Reshaping a minibinder against a RelE/ParE family toxin

A tyrosine sits on a helix of our target, its broad ring beside a hydrophobic patch, with arginines and lysines farther along the surface. The target is a type II toxin-antitoxin system RelE/ParE family toxin from Lactobacillaceae, possibly just one domain of it, and the binder is a helical protein of 87 residues. Every structure and binding outcome here is computed, not measured.

Target sequence: MVYEVVPSNQVRRYLKKLKERPLKQTFVTIIYDLIANTPTAGNQKKGDLAGIYVRSFKYKGTQYRIAYTITTQRLVLLLIAGTHENFYQQLRSYLSENHTLSN

Starting binder: SKEKKLEKLYLKLKKAFKKADPEVNDKTARIFFNAVKGAKTESQAQNFLLFLEGFFEGDDEETKKKYAKLIKKVKKIMKKVKKVLAQ

Backbone model:
């Protein structure tokens, strides 16, 4: 069963800033074909990031990541997207500011 | 048949996407059409439209004009898909 996808403002703005159409299309594939169909197959984080999943891919030698949560209503909340550099620092900053599903 | 009607609507949606951005490939168009079919509630439809904004809209006036035309067509197609699925 396919999960509903809810992008955060950060994810929407990040995708809007991308200039390369093939990179945007790769994000669409990862989000809708992989994350929405099999959200639990992502890399489940532990510790202070417990309850968060991360899906990664490479494009032209750069590694990209998408952090998300899965809700009880079969919904995927996309939290942040970006490159691998400082990704987890950015994720922690996002969670501190937004008080998403982690308490 | 439902299948024939849905395929015609997919082709209309794909044509609209490629007019807004010729680099949109067939796989992406199919993914978006599947998201249209899955948008059963008003909230689901709004979330999909917000995702489309991130994909197609830009800050320049020409891109904004293309997006405005695109989103009008997408909304019409979404209504027709919902009607076909309700049959």
């Amino acid at each position: 069963m396919v999960y509903e996808v809810v992008p955060s403002n950060q994810v929407r703005r990040y995708l809007k800033k991308l200039k390369e159409r093939p990179l945007k299309q790769t994000f669409v594939t990862i989000i809708y074909d992989l994350i929405a169909n099999t959200p639990t197959a992502g890399n489940q984080k532990k510790g202070d990031l417990a309850g968060i999943y991360v899906r990664s891919f490479k494009y032209k030698g750069t590694q990209y990541r998408i952090a998300y949560t899965i809700t009880t209503q079969r919904l995927v909340l996309l939290l942040i997207a970006g490159t691998h550099e400082n990704f987890y620092q950015q994720l922690r900053s996002y969670l501190s500011e937004n008080h998403t599903l982690s308490n | 048949s439902k299948e024939k009607k849905l395929e015609k609507l997919y082709l209309k949606l794909k044509k609209a996407f490629k007019k807004a951005d010729p680099e949109v490939n067939d796989k992406t168009a199919r993914i978006f059409f599947n998201a249209v079919k899955g948008a059963k509630t008003e909230s689901q439809a709004q979330n999909f439209l917000l995702f489309l904004e991130g994909f197609f809209e830009g800050d320049d006036e020409e891109t904004k004009k293309k997006y405005a035309k695109l989103i009008k067509k997408v909304k019409k197609i979404m209504k027709k898909v919902k009607k076909v699925l309700a049959q």

That tyrosine is the target's Tyr32. The binder's Ile31 and Phe51 rest against it and against the target's Val28. Each variant changes the binder and is compared with the reference, the best design so far.

We begin with p.Lys5Gln, in the binder's first helix, where the lysine has no stable target contact. Little or no effect on affinity is expected. Glutamine makes no stable contact either, so the starting design remains the reference.

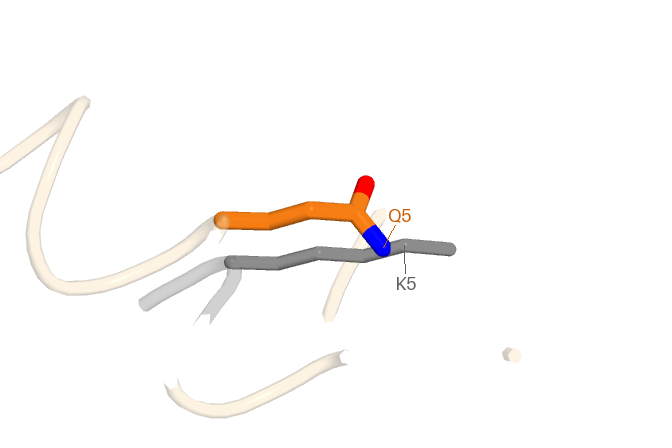
The p.Lys5Gln site, with no target residue near enough to draw; close-ups show old side chains in gray, new ones in orange and target residues in blue. In every panel, a dashed line is a polar contact in that particular model; the discussion ignores those that don't recur across predictions.

The change p.Phe55Glu replaces a third-helix ring that lies against the target's Lys24, Gln25 and Val28 and makes backbone hydrogen bonds with Arg21 and Lys24. The predicted outcome is a large loss of binding. No reliable bound arrangement emerges. Despite the positive charges nearby, a carboxylate is probably a poor substitute for the ring's packing.

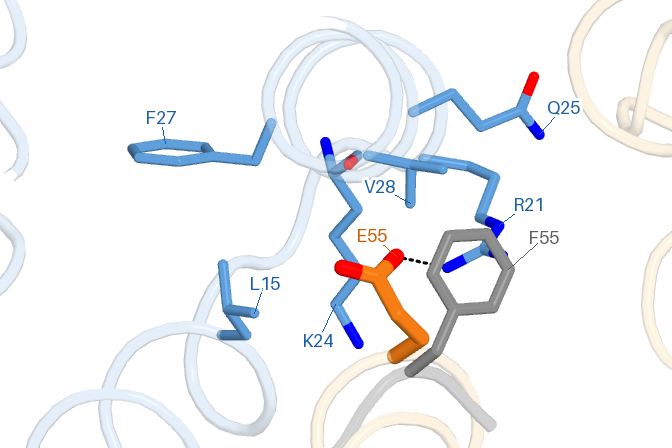
p.Phe55Glu with target Leu15, Arg21, Lys24, Gln25, Phe27 and Val28.

With p.Ala35Ser, a hydroxyl is added to a second-helix residue that touches the target's Tyr32. This leaves predicted affinity about as it is. Serine only grazes the ring, suggesting that this contact matters little, and alanine stays.

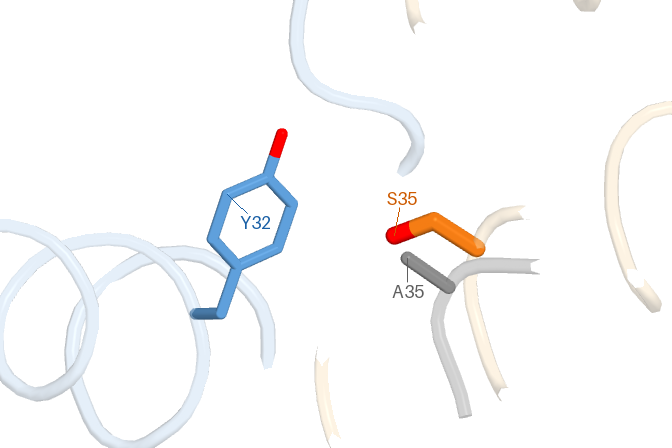
p.Ala35Ser beside target Tyr32.

In p.Val24Ser + p.Leu50Gln, the loop valine brushes the target's Gln25, while the third-helix leucine leans on its Arg12. The expected effect on affinity is strongly detrimental. The complex cannot be modelled with confidence. Both changes trade hydrophobic surface for polar groups, and either could be responsible.

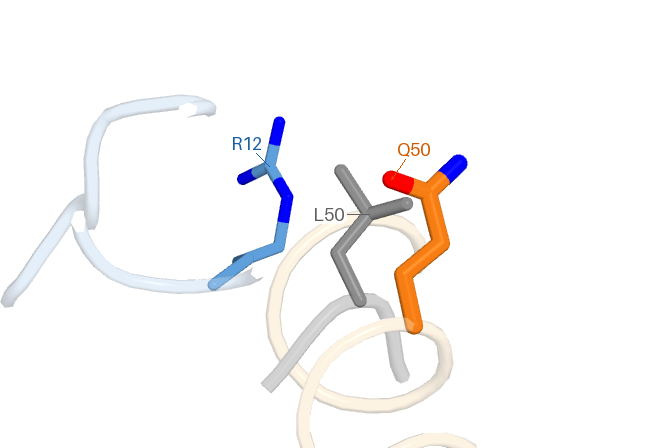
p.Leu50Gln beside target Arg12.

Next comes p.Lys27Leu + p.Gln44Tyr. The second-helix lysine skims the target's Thr29 and Asp33, and the third-helix glutamine sits against Glu4 on a target strand. The outcome is a predicted gain in binding, making this the reference. Leu27 hardly reaches Thr29, while Tyr44 keeps the Glu4 contact and adds a backbone hydrogen bond. Elsewhere, binder Phe48 meets target Tyr32 and binder Thr28 meets target Val28, though Ile31 loses the target's Asp33. Anchoring at the strand may help, but this pair cannot separate the changes.

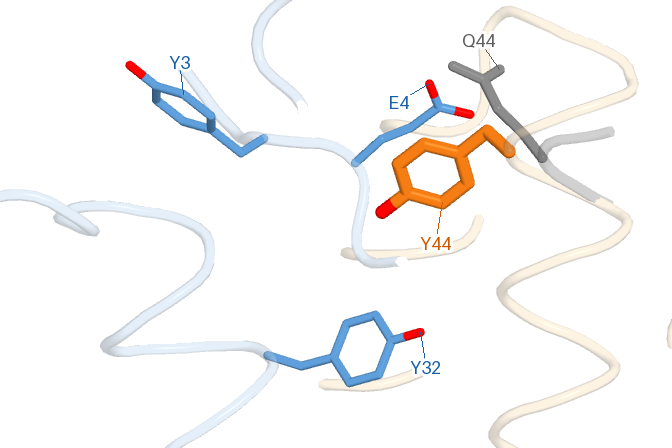
p.Gln44Tyr with target Tyr3, Glu4 and Tyr32.

The variant p.Gly54Ala alters a third-helix glycine whose backbone hydrogen-bonds to that of the target's Lys16. It improves predicted affinity and becomes the reference. Alanine nestles against the target's Arg12 and makes a backbone hydrogen bond with Lys24, while binder Glu57 loses its packing on Lys16. The methyl group plausibly fills a small gap, and alanine also favors a helix more than glycine does.

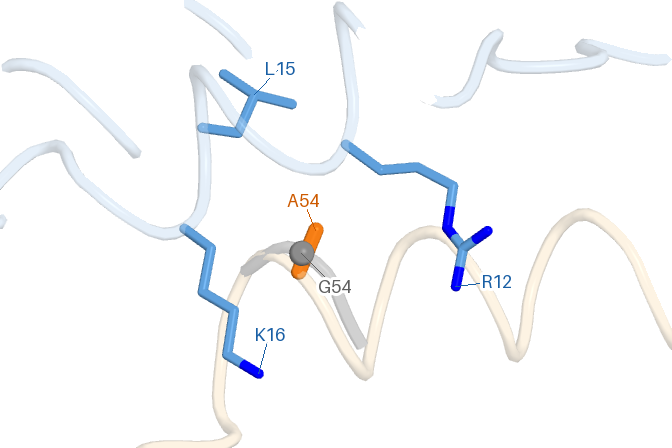
p.Gly54Ala with target Arg12, Leu15 and Lys16.

For p.Ser43Lys + p.Leu50Ile, the third-helix serine starts out hydrogen-bonded to the target's Glu4, with the leucine against Arg12. The modelled effect on affinity is severely detrimental. Lys43 finds no lasting partner, Ile50 still touches Arg12, and the binder's Thr28 and Phe48 lose their recently gained contacts. The missing hydrogen bond or isoleucine's branching near the backbone could be the cause.

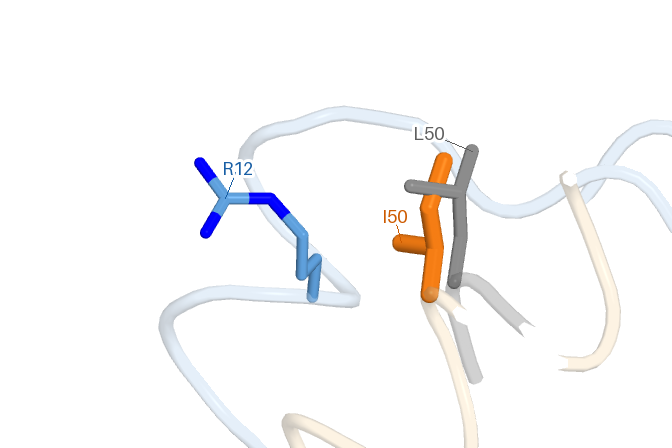
p.Leu50Ile beside target Arg12.

With p.Phe55His we return to the ring lying across the target's Arg21, Lys24, Gln25 and Val28. The predicted result is a large loss of binding. Histidine keeps Lys24 and Gln25 but no longer reaches Val28, and binder Asp59 loses its salt bridge to target Lys16. A smaller, more polar ring seems unable to cover the hydrophobic patch.

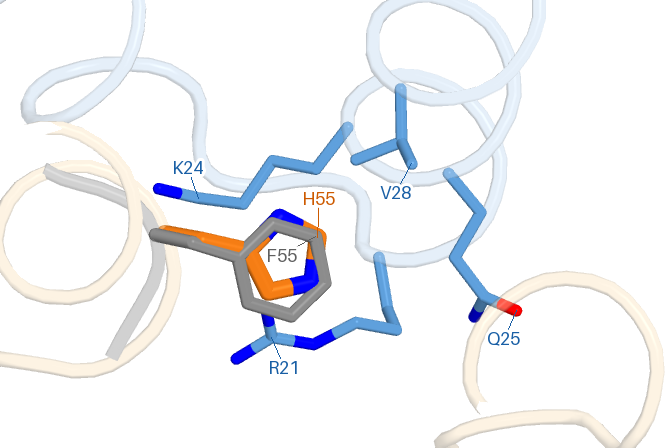
p.Phe55His with target Arg21, Lys24, Gln25 and Val28.

In p.Asn25Ser + p.Ala54Asp, the binder's loop asparagine hydrogen-bonds to the target's Gln25, and the alanine abuts its Arg12. The pair sharply weakens predicted affinity. Serine preserves the hydrogen bonds and aspartate forms a salt bridge with Arg12, yet contacts with the target's Val6, Val28 and Ile31 are lost elsewhere. Aspartate may crowd the interface, although serine's share is unknown.

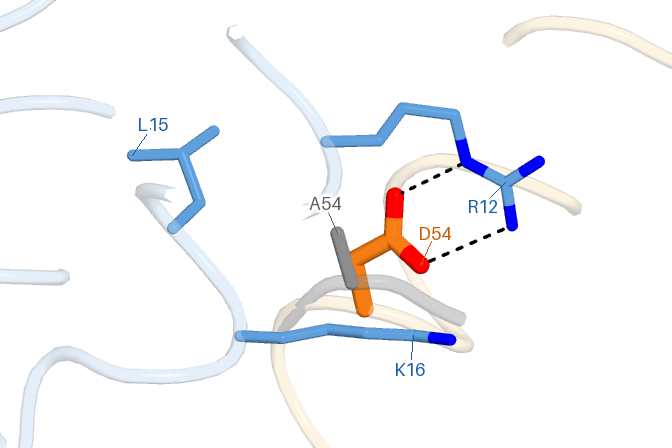
p.Ala54Asp with target Arg12, Leu15 and Lys16.

The variant p.Phe32Gln + p.Phe55Glu replaces rings on the binder's second and third helices, both touching the target's Val28. The expected effect on affinity is heavily detrimental. No dependable complex appears. Glu55 was already damaging alone, so this says little about Gln32.

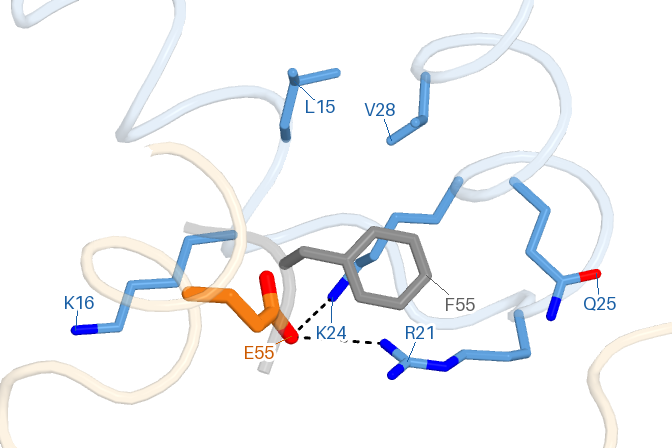
p.Phe55Glu with target Leu15, Lys16, Arg21, Lys24, Gln25 and Val28.

The single change p.Asn25Thr revisits the loop residue that touches and hydrogen-bonds to the target's Gln25. The outcome is no real shift in predicted binding. Threonine retains the hydrogen bonds, which may be enough, even though some contacts elsewhere lapse, including binder Glu53's salt bridge to target Arg12. Asparagine stays.

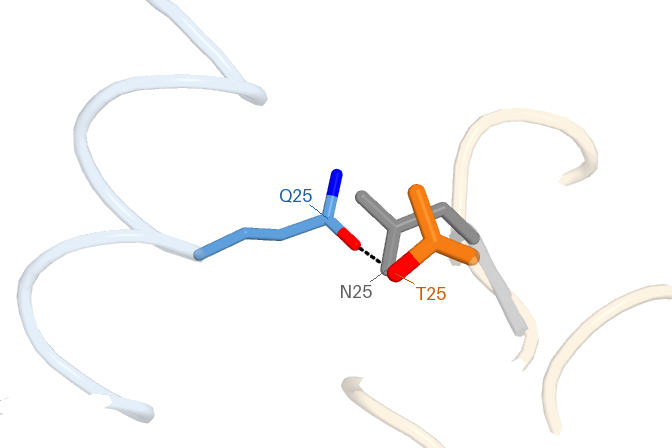
p.Asn25Thr beside target Gln25.

Now p.Leu27Lys restores the original residue where leucine just brushes the target's Thr29. It improves predicted affinity and gives us a new reference. Lysine makes equally little contact, and some packing on the target's Gln25 and Val28 disappears, so the contacts do not explain the gain. It does suggest that Tyr44 drove the earlier paired improvement.

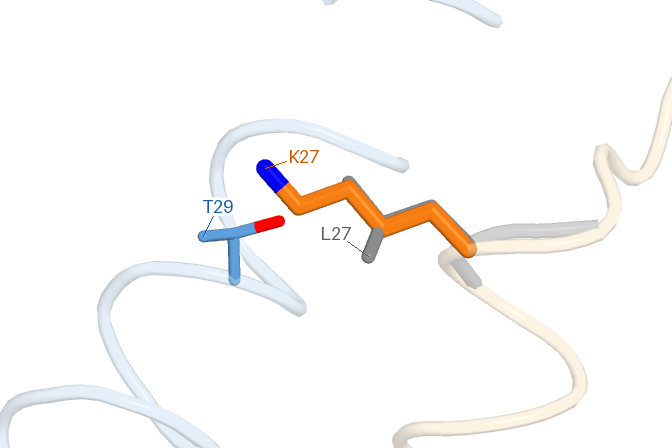
p.Leu27Lys beside target Thr29.

The change p.Phe32Asp puts a short acid in place of a binder ring resting on the target's Val28. The predicted effect on affinity is strongly detrimental. No credible bound structure is found. Aspartate presumably strips cover from the valine and is costly to bury, and it may also unsettle the binder's fold.

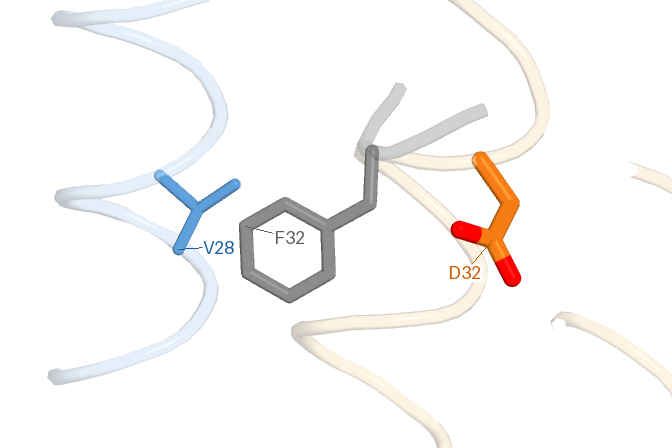
p.Phe32Asp near target Val28, with the variant superimposed on the earlier design's pose.

In p.Asn47Lys, the outgoing third-helix asparagine hydrogen-bonds to the target's Glu4 and touches Val6 and Pro7. The outcome is a predicted loss of binding. Lysine keeps only Val6, and the binder's Ser43 and Tyr44 also lose their hydrogen bonds to Glu4. New contacts from binder Lys40 and Tyr44 apparently cannot make up for that disrupted network.

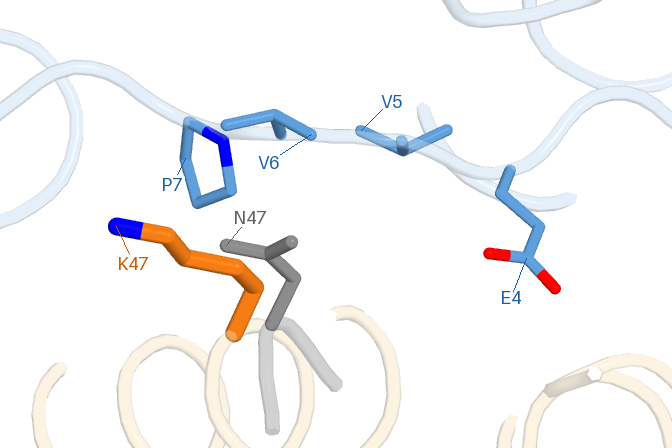
p.Asn47Lys with target Glu4, Val5, Val6 and Pro7.

With p.Glu57Asp, a loop residue that forms a salt bridge to the target's Lys16 gets shorter. Predicted affinity stays roughly where it is. Aspartate scarcely reaches the lysine, suggesting that the bridge contributes little. The reference keeps glutamate.

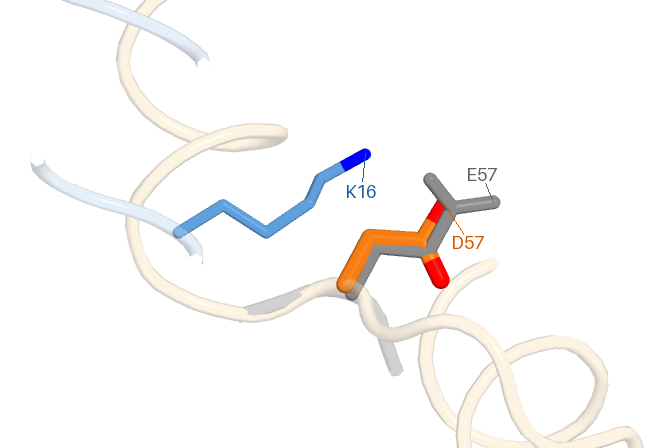
p.Glu57Asp beside target Lys16.

The change p.Ala54Val enlarges the side chain tucked against the target's Arg12. The expected effect on affinity is very detrimental. Valine touches Arg12, Leu15 and Lys16, but the binder's Leu50 and Glu53 lose Arg12, and Phe55 loses its backbone hydrogen bond with Lys24. A gap that suits alanine is probably too tight for a branched residue.

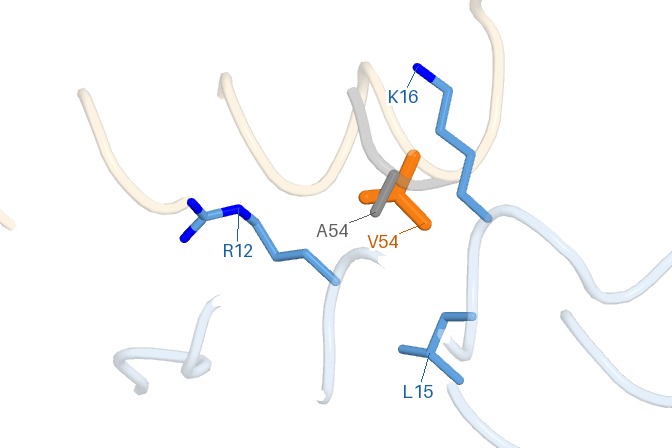
p.Ala54Val with target Arg12, Leu15 and Lys16.

In p.Phe55Ile, an aliphatic side chain replaces the ring spanning the target's Lys24, Gln25 and Val28. The outcome is a large predicted loss of binding. Isoleucine keeps Lys24 and Val28 and reaches Leu15, but gives up Gln25, while binder Ile31 slips off Val28. Taken with glutamate and histidine, this suggests that the site needs both hydrophobicity and a broad, flat shape.

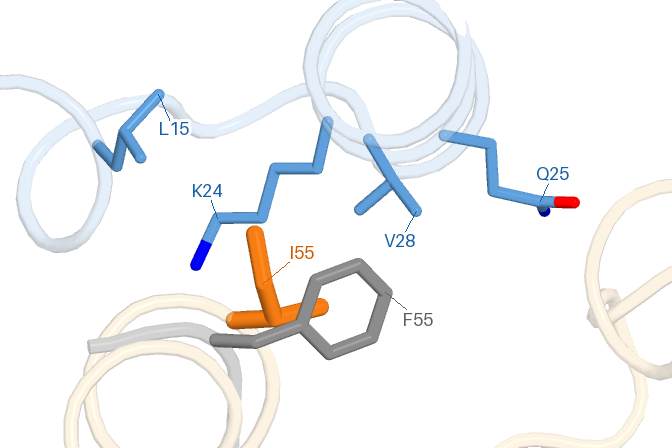
p.Phe55Ile with target Leu15, Lys24, Gln25 and Val28.

The variant p.Asn47Asp swaps amide for acid at the residue contacting the target's Glu4, Val6 and Pro7. It weakens predicted affinity. Only the Val6 contact survives, and binder Glu53 loses its salt bridge to target Arg12. Aspartate cannot donate the amide's hydrogen bond and likely repels Glu4. Since lysine also fares worse, a compact neutral donor appears to fit best.

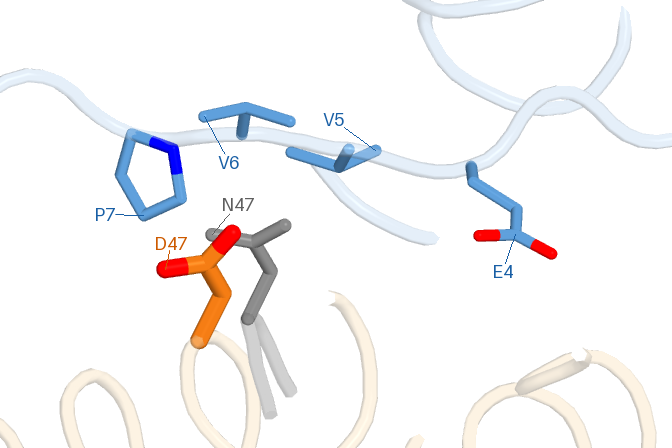
p.Asn47Asp with target Glu4, Val5, Val6 and Pro7.

The best design overall is the reference obtained with p.Leu27Lys, which differs from the start by p.Gln44Tyr + p.Gly54Ala. Its interface is modelled with confidence, and it is predicted to bind far better than the starting binder.

Final binder: SKEKKLEKLYLKLKKAFKKADPEVNDKTARIFFNAVKGAKTESYAQNFLLFLEAFFEGDDEETKKKYAKLIKKVKKIMKKVKKVLAQ

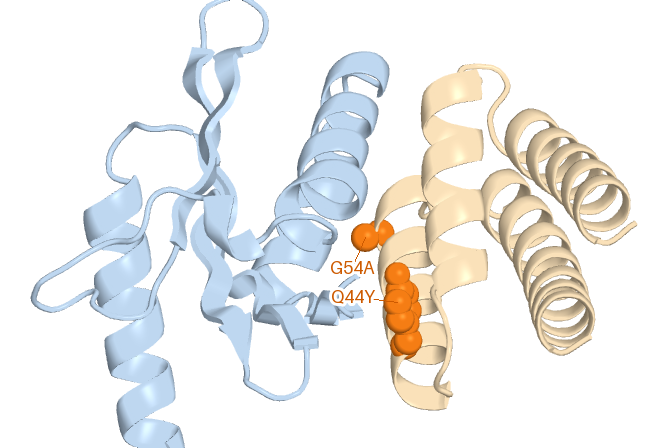
The final complex, with the target in pale blue, the binder in pale orange and side chains that differ from the start as orange spheres.

For this target, the predictions favor hydrophobic cover over Val28 and Tyr32. The binder's Phe55 and Phe32 look central, supported by Ile31, Phe48 and Phe51, which were never varied. Against the target's Arg12, they favor a small alanine at binder position 54, with Leu50 alongside, though that leucine was only changed in pairs. At the target's Glu4, they favor hydrogen bonds from binder Ser43, Tyr44 and Asn47, with the clearest evidence for the asparagine. The binder's loop position 25 can meet the target's Gln25 with either asparagine or threonine.

The changes to avoid, by these predictions, are acids in place of Phe32 or Phe55, histidine or isoleucine at 55, extra bulk at 54, and either charge at 47. Matching charges and adding contacts appear to matter less here than choosing side chains that fit without displacing their neighbors.